Designing a nanobody against an AlpA family phage regulatory protein

A tryptophan, with its broad, flat ring, sits on a strand in the site that this nanobody faces. The target is an AlpA family phage regulatory protein from Eubacteriales. All structures and binding effects here are computed, not measured.

Target sequence: MEYPKKVMNKKELLDMGFTRSYLDRAISVPGQTFAWRMNPANKSSPVMFDTQKFDQWRLREIAVAERARNQRQVVM

Starting nanobody: EVQLVESGGGLVQAGGSLRLSCAASGSFSSFIVMGWYRQAPGKQRVVVASITSSDVTFYSNSVKGRFTISRDNAKNTVYLQMNSLKPEDTAVYYCWLTLSIDDTYWGQGTQVTVSS

Co-folded model of the target and the binder:
Amino acid sequence: MEYPKKVMNKKELLDMGFTRSYLDRAISVPGQTFAWRMNPANKSSPVMFDTQKFDQWRLREIAVAERARNQRQVVM
Amino acid sequence: EVQLVESGGGLVQAGGSLRLSCAASGSFSSFIVMGWYRQAPGKQRVVVASITSSDVTFYSNSVKGRFTISRDNAKNTVYLQMNSLKPEDTAVYYCWLTLSIDDTYWGQGTQVTVSS
């Protein structure tokens, strides 16, 4: 997936069609390395995303979900 | 625990240069972003510059073109080269490091004073 900027805030990603629930879940993943607050002293400041790392995480999430679905279909 | 040690502050004449250093130590395997913010007396803390673990940089408009942030990956150290200093740059400069979105560590600050 192509992103217009190397770093984008949450609003910009929503404008691309990501849902708020998806982005909030991504932000909350323990150990994630792609999202941070623009100003860590201000919790109202925007959350910023490294778009390359976010997309790598997103593609891994898709692959995990696909594997789990295939395993459920095979188990008898 | 993470500790941040800042150095390089001081008194300098307008038009001069300073280089700030911030070394991070402690128990962590990776980080998301390191940066500098400053606080002048009676003012809010403002982000000056930041750099991600992928070397993507941000500069506030007030310092763009005058300040340069860089880091040494082997030492978890961030630098702020401050050129063409102005009296308006007078503040306490704090280093920070973010391990996760709400897991941020702060230095004790170093005073930068720019005289006219």

Numbering runs sequentially along each chain rather than by an antibody scheme, and the tryptophan is target W36. Residues not marked as the target's belong to the binder. Each variant is made from the running best and compared with it.

Variant 1. I32 in CDR1 rests against target T33 and W36. How does I32A change predicted affinity? Result: It probably raises it, and the edit is kept. A32 retains both contacts, the F31 backbone gains a hydrogen bond to target K53, and S100 meets target G31 and bonds to the target's Q32 backbone. Less bulk may let both loops settle closer.

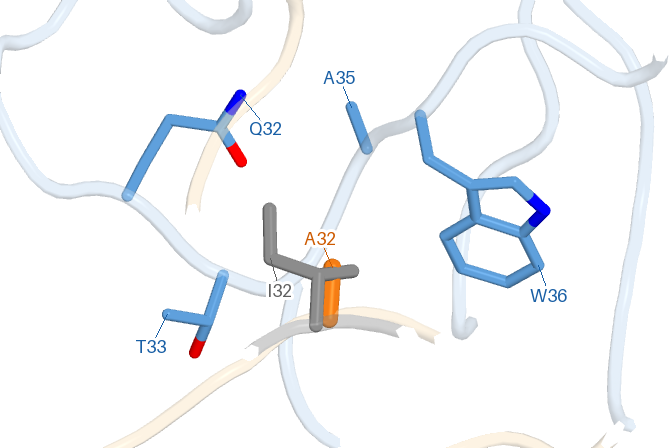
I32A beside target T33 and W36, with the old side chain gray, the new one orange and target residues blue. These views use one predicted model apiece and draw its polar contacts as dashes; only those that persist from model to model count as bonds in the text.

Variant 2. I101 in CDR3 nestles among target I27, W36 and V47. How would I101P change the interaction? Result: It is predicted to weaken it greatly. No reliable bound arrangement emerges. Proline probably fills this hydrophobic patch poorly and constrains the loop's backbone.

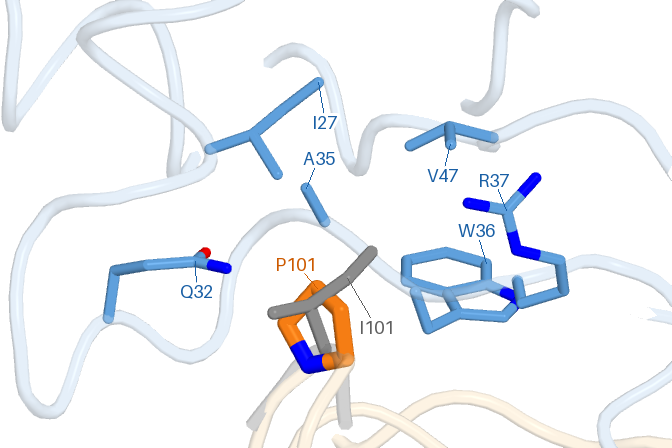
I101P with target I27, W36 and V47.

Variant 3. L99 in CDR3 only grazes target Q32 and T33. Is L99I a gain, a loss or neutral for binding? Result: Neutral in prediction, so the running best stands. I99 is just as peripheral, which may explain why its shape matters little.

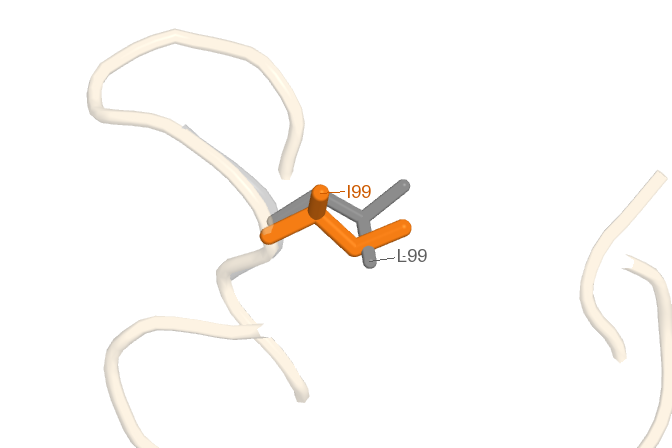
L99I, with no target residue near enough to draw.

Variant 4. T98 in CDR3 lies just within reach of target W36 and P40. Does T98L improve binding? Result: No, it is a large predicted regression. The complex can no longer be modelled with confidence, suggesting that there is little room here for a longer side chain.

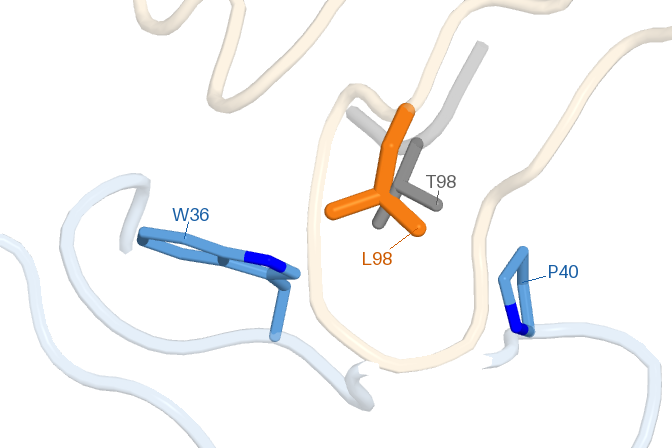
T98L with target W36 and P40.

Variant 5. S54 in CDR2 hydrogen-bonds to target D50, while L99 skims target Q32 and T33. Would S54D with L99F strengthen the grip? Result: No, the modelled grip weakens. D54 puts a negative charge beside target D50, and F99 stays peripheral. S100 gains a hydrogen bond to target Q32 but leaves target G31. Repulsion is a plausible cause, though neither edit is tested alone.

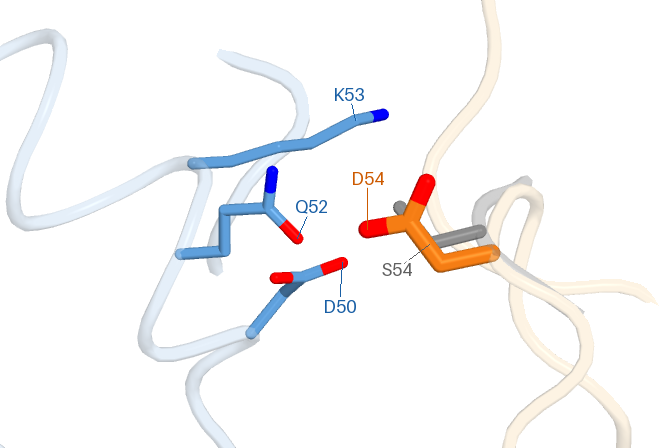
S54D with target D50, Q52 and K53.

Variant 6. The backbone of F31 in CDR1 bonds to target K53. In CDR3, S100 meets target G31 and Q32, I101 fills the hydrophobic patch, and D102 forms a salt bridge with target R37. How do F31Q, S100W, I101W and D102G change predicted affinity? Result: They lower it sharply, leaving no dependable placement. Adjacent tryptophans may crowd the loop while glycine removes its charge, but the effects cannot be separated.

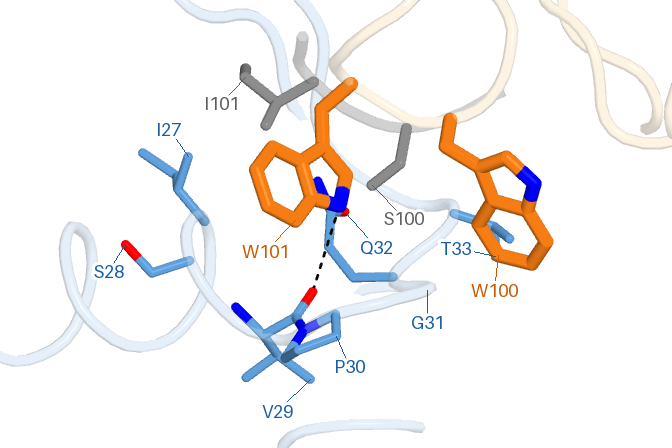
I101W and S100W with target I27, G31 and Q32.

Variant 7. The F31 backbone and S53 in CDR2 bond to target K53, L99 sits at the rim, and I101 contacts target I27, W36 and V47. How would F31N, S53N, L99F and I101T change the interaction? Result: They are expected to weaken it severely. The binder's position becomes uncertain. A smaller, polar threonine in the hydrophobic patch is one possible cause.

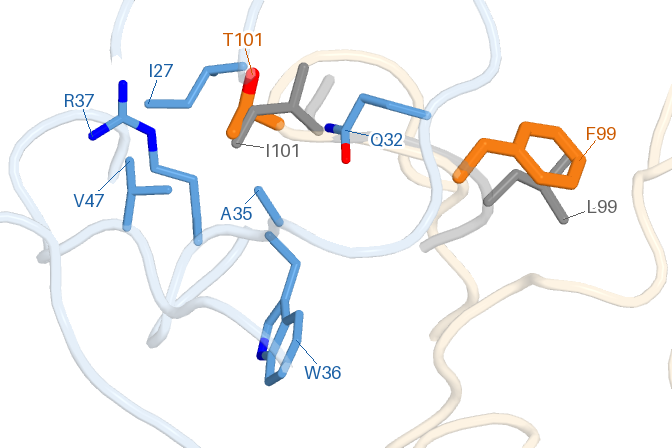
I101T and L99F with target I27, W36 and V47.

Variant 8. V33 in CDR1 touches target W36, while F58 in CDR2 has no consistent partner in the running best. Is V33A with F58L a gain, a loss or neutral? Result: A predicted gain, and both edits carry forward. A33 still touches target W36, now joined by W96 and T98, and L58 reaches target V7. Trimming position 33 may let CDR3 close around the ring, although either edit could be responsible.

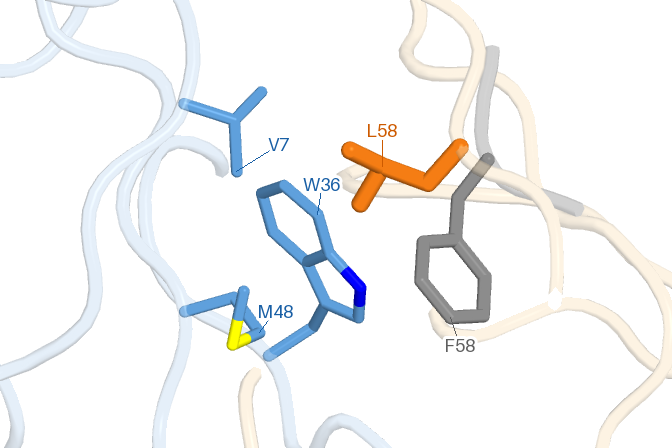
F58L with target V7, W36 and M48.

Variant 9. T98 now leans on target W36, and L99 still grazes target Q32 and T33. Does T98V with L99V improve binding? Result: No, predicted binding is about the same, and the pair is set aside. V98 touches target W36 and P40, and V99 remains marginal. D102 loses its salt bridge and T104 leaves target P40, so gains and losses may cancel.

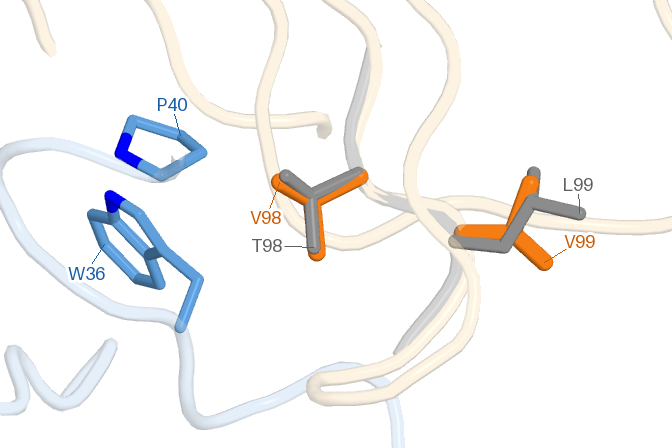
T98V and L99V with target W36 and P40.

Variant 10. A33 meets target W36, and I101 contacts target I27, W36, R37 and V47. Would A33L with I101F strengthen the grip? Result: No, it is predicted to loosen. L33 keeps its partner, but F101 misses target R37, and A32, W96 and T98 all leave target W36. The added bulk probably props the surfaces apart.

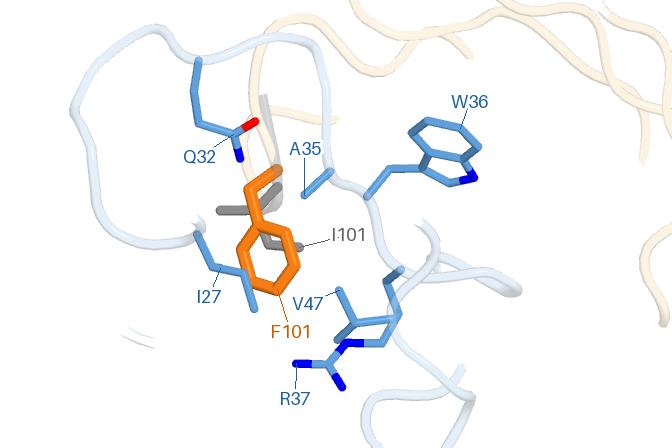
I101F with target I27, W36, R37 and V47.

Variant 11. S100 touches target G31 and bonds to the target's Q32 backbone, while I101 occupies the hydrophobic patch. How do S100N and I101L change predicted affinity? Result: They probably lower it. N100 rests on target Q32 but loses both serine contacts. L101 gains a backbone hydrogen bond with target A35 yet leaves target W36. This loop tip seems sensitive to shape even when the chemistry is similar.

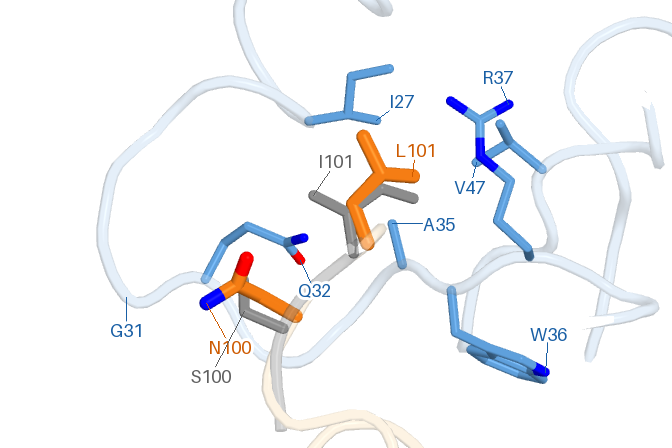
I101L and S100N with target G31, Q32, A35 and W36.

Variant 12. The F31 backbone bonds to target K53, A32 and T98 flank target W36, and V56 in CDR2 lies against target K6 and V7. How would F31K, A32F, V56Y and T98V change the interaction? Result: They are predicted to weaken it greatly, and no trustworthy complex emerges. Crowding by F32 would fit the earlier preference for alanine, though the other edits may contribute.

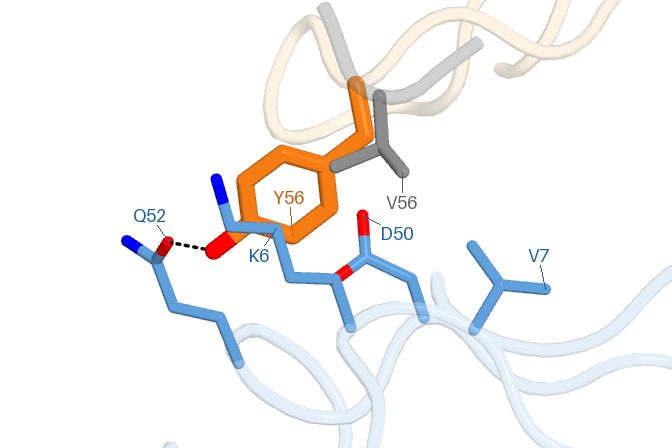
V56Y with target K6, V7, D50 and Q52.

Variant 13. T98 touches target W36, and D102 pairs with target R37. Is T98M with D102Q a gain, a loss or neutral? Result: A large predicted loss. M98 reaches target W36, R37 and P40, but Q102 has no stable partner, A32 leaves target W36, and S100 loses its hydrogen bond. The long methionine may displace its neighbors, compounding the lost charge.

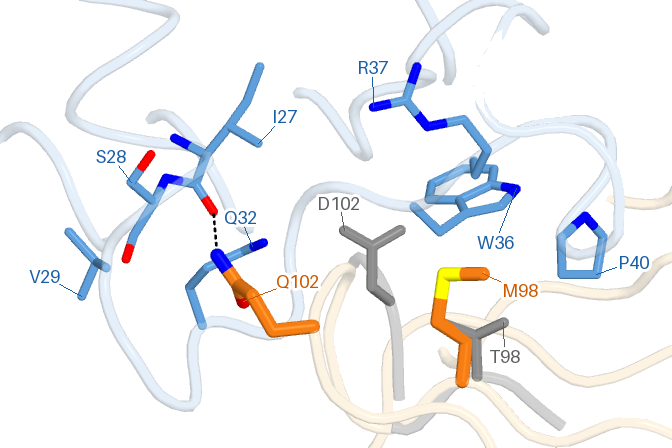
T98M and D102Q with target W36, R37 and P40.

Variant 14. D102 offers its negative charge to target R37. Does D102Y alone improve binding? Result: No, it is a predicted regression. Y102 merely brushes target I27 and S28, apparently too little to make up for the salt bridge.

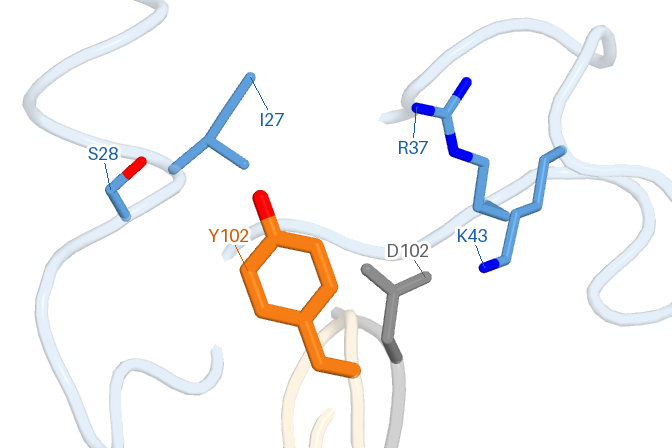
D102Y with target I27, S28 and R37.

Variant 15. S30 in CDR1 scarcely reaches target T33, S54 bonds to target D50, L99 is peripheral, and S100 meets target G31 and Q32. Would S30D, S54T, L99V and S100T strengthen the grip? Result: Yes, predicted binding strengthens, and all four are kept. D30 rests on and hydrogen-bonds to target T33 and forms a salt bridge with target K53. Both threonines preserve the serine contacts, T54 also touches target K53, and V99 stays marginal. The new charge pair plausibly helps, but its share is unknown.

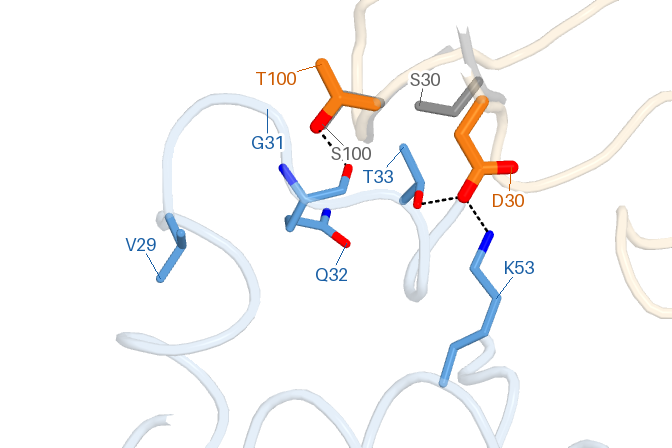
S100T and S30D with target G31, Q32, T33 and K53.

Variant 16. A33 sets its methyl group against target W36. How does A33G change predicted affinity? Result: It probably lowers it. G33 makes no lasting contact. Removing the methyl likely leaves a gap beside the ring and may loosen the backbone.

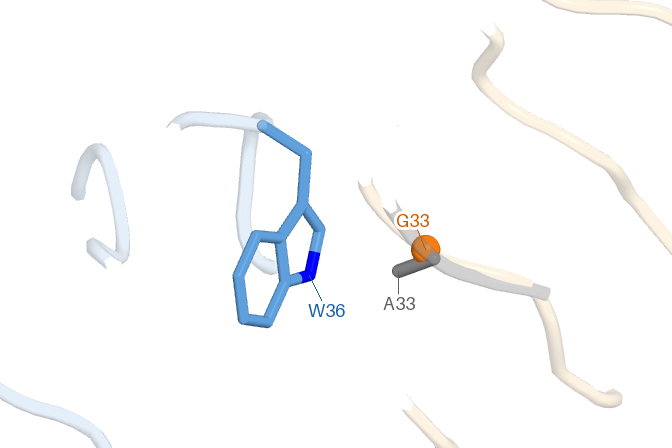
A33G with target W36.

Variant 17. T54 hydrogen-bonds to target D50 and leans on target K53. How would T54V change the interaction? Result: It is expected to weaken it. V54 only grazes target D50. Valine has nearly threonine's shape, so the missing hydroxyl is the likely reason.

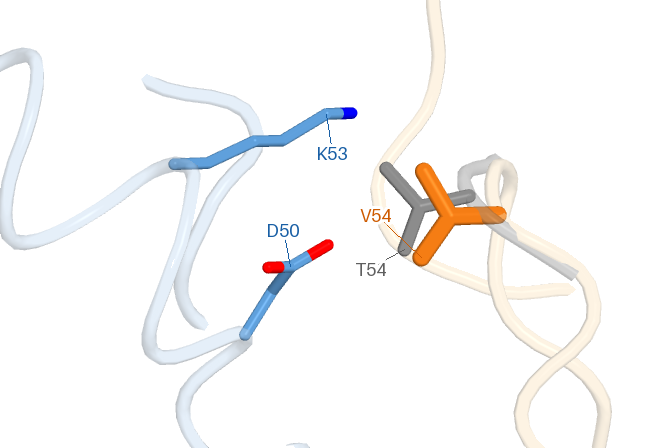
T54V with target D50 and K53.

Variant 18. A33 and T98 touch target W36, V99 lies at the rim, and D102 pairs with target R37. Do A33S, T98V, V99I and D102E improve binding? Result: No, the prediction is a regression. S33 and V98 retain target W36, V98 adds target P40, and I99 stays peripheral, but E102 finds no steady partner. W96 leaves target W36, T104 leaves target P40, and T100 loses its hydrogen bond. Glutamate may place its charge poorly, though no single edit can be blamed.

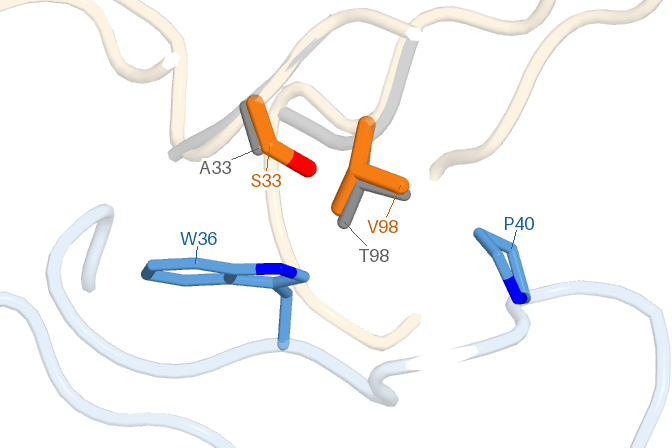
T98V and A33S with target W36 and P40.

The overall best is variant 15, which carries S30D, I32A, V33A, S54T, F58L, L99V and S100T. It is predicted to bind far better than the start, and its interface is modelled with confidence.

Final nanobody: EVQLVESGGGLVQAGGSLRLSCAASGSFSDFAAMGWYRQAPGKQRVVVASITSTDVTLYSNSVKGRFTISRDNAKNTVYLQMNSLKPEDTAVYYCWLTVTIDDTYWGQGTQVTVSS

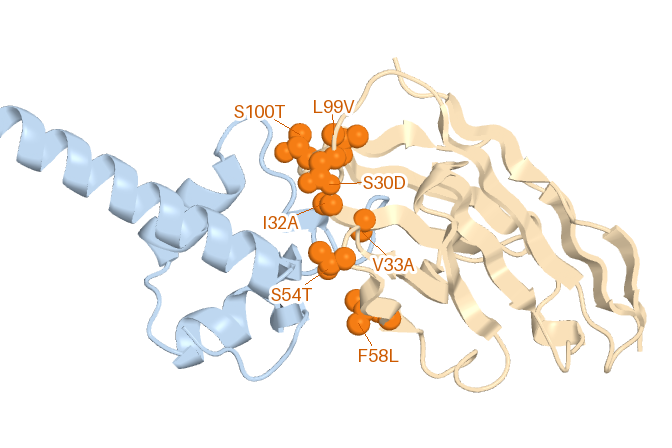
The final complex, with the target pale blue, the binder pale orange and side chains that differ from the start as orange spheres.

The predictions favor a close fit around target W36: alanines at binder positions 32 and 33, a compact threonine or possibly valine at 98, and isoleucine at 101 reaching toward target I27 and V47. W96, T104 and W106 cover target P40, though no edit tests them. Around this core, the favored design has a hydroxyl at 54 for target D50, serine or threonine at 100 for the target's Q32 backbone, and aspartates at 30 and 102 for target K53 and R37. Position 99 appears to accept leucine, isoleucine or valine.

The predictions argue most directly against glycine at 33, valine at 54, leucine at 98, proline at 101 and tyrosine at 102. Combined edits also suggest avoiding extra bulk around target W36 and a negative charge beside target D50.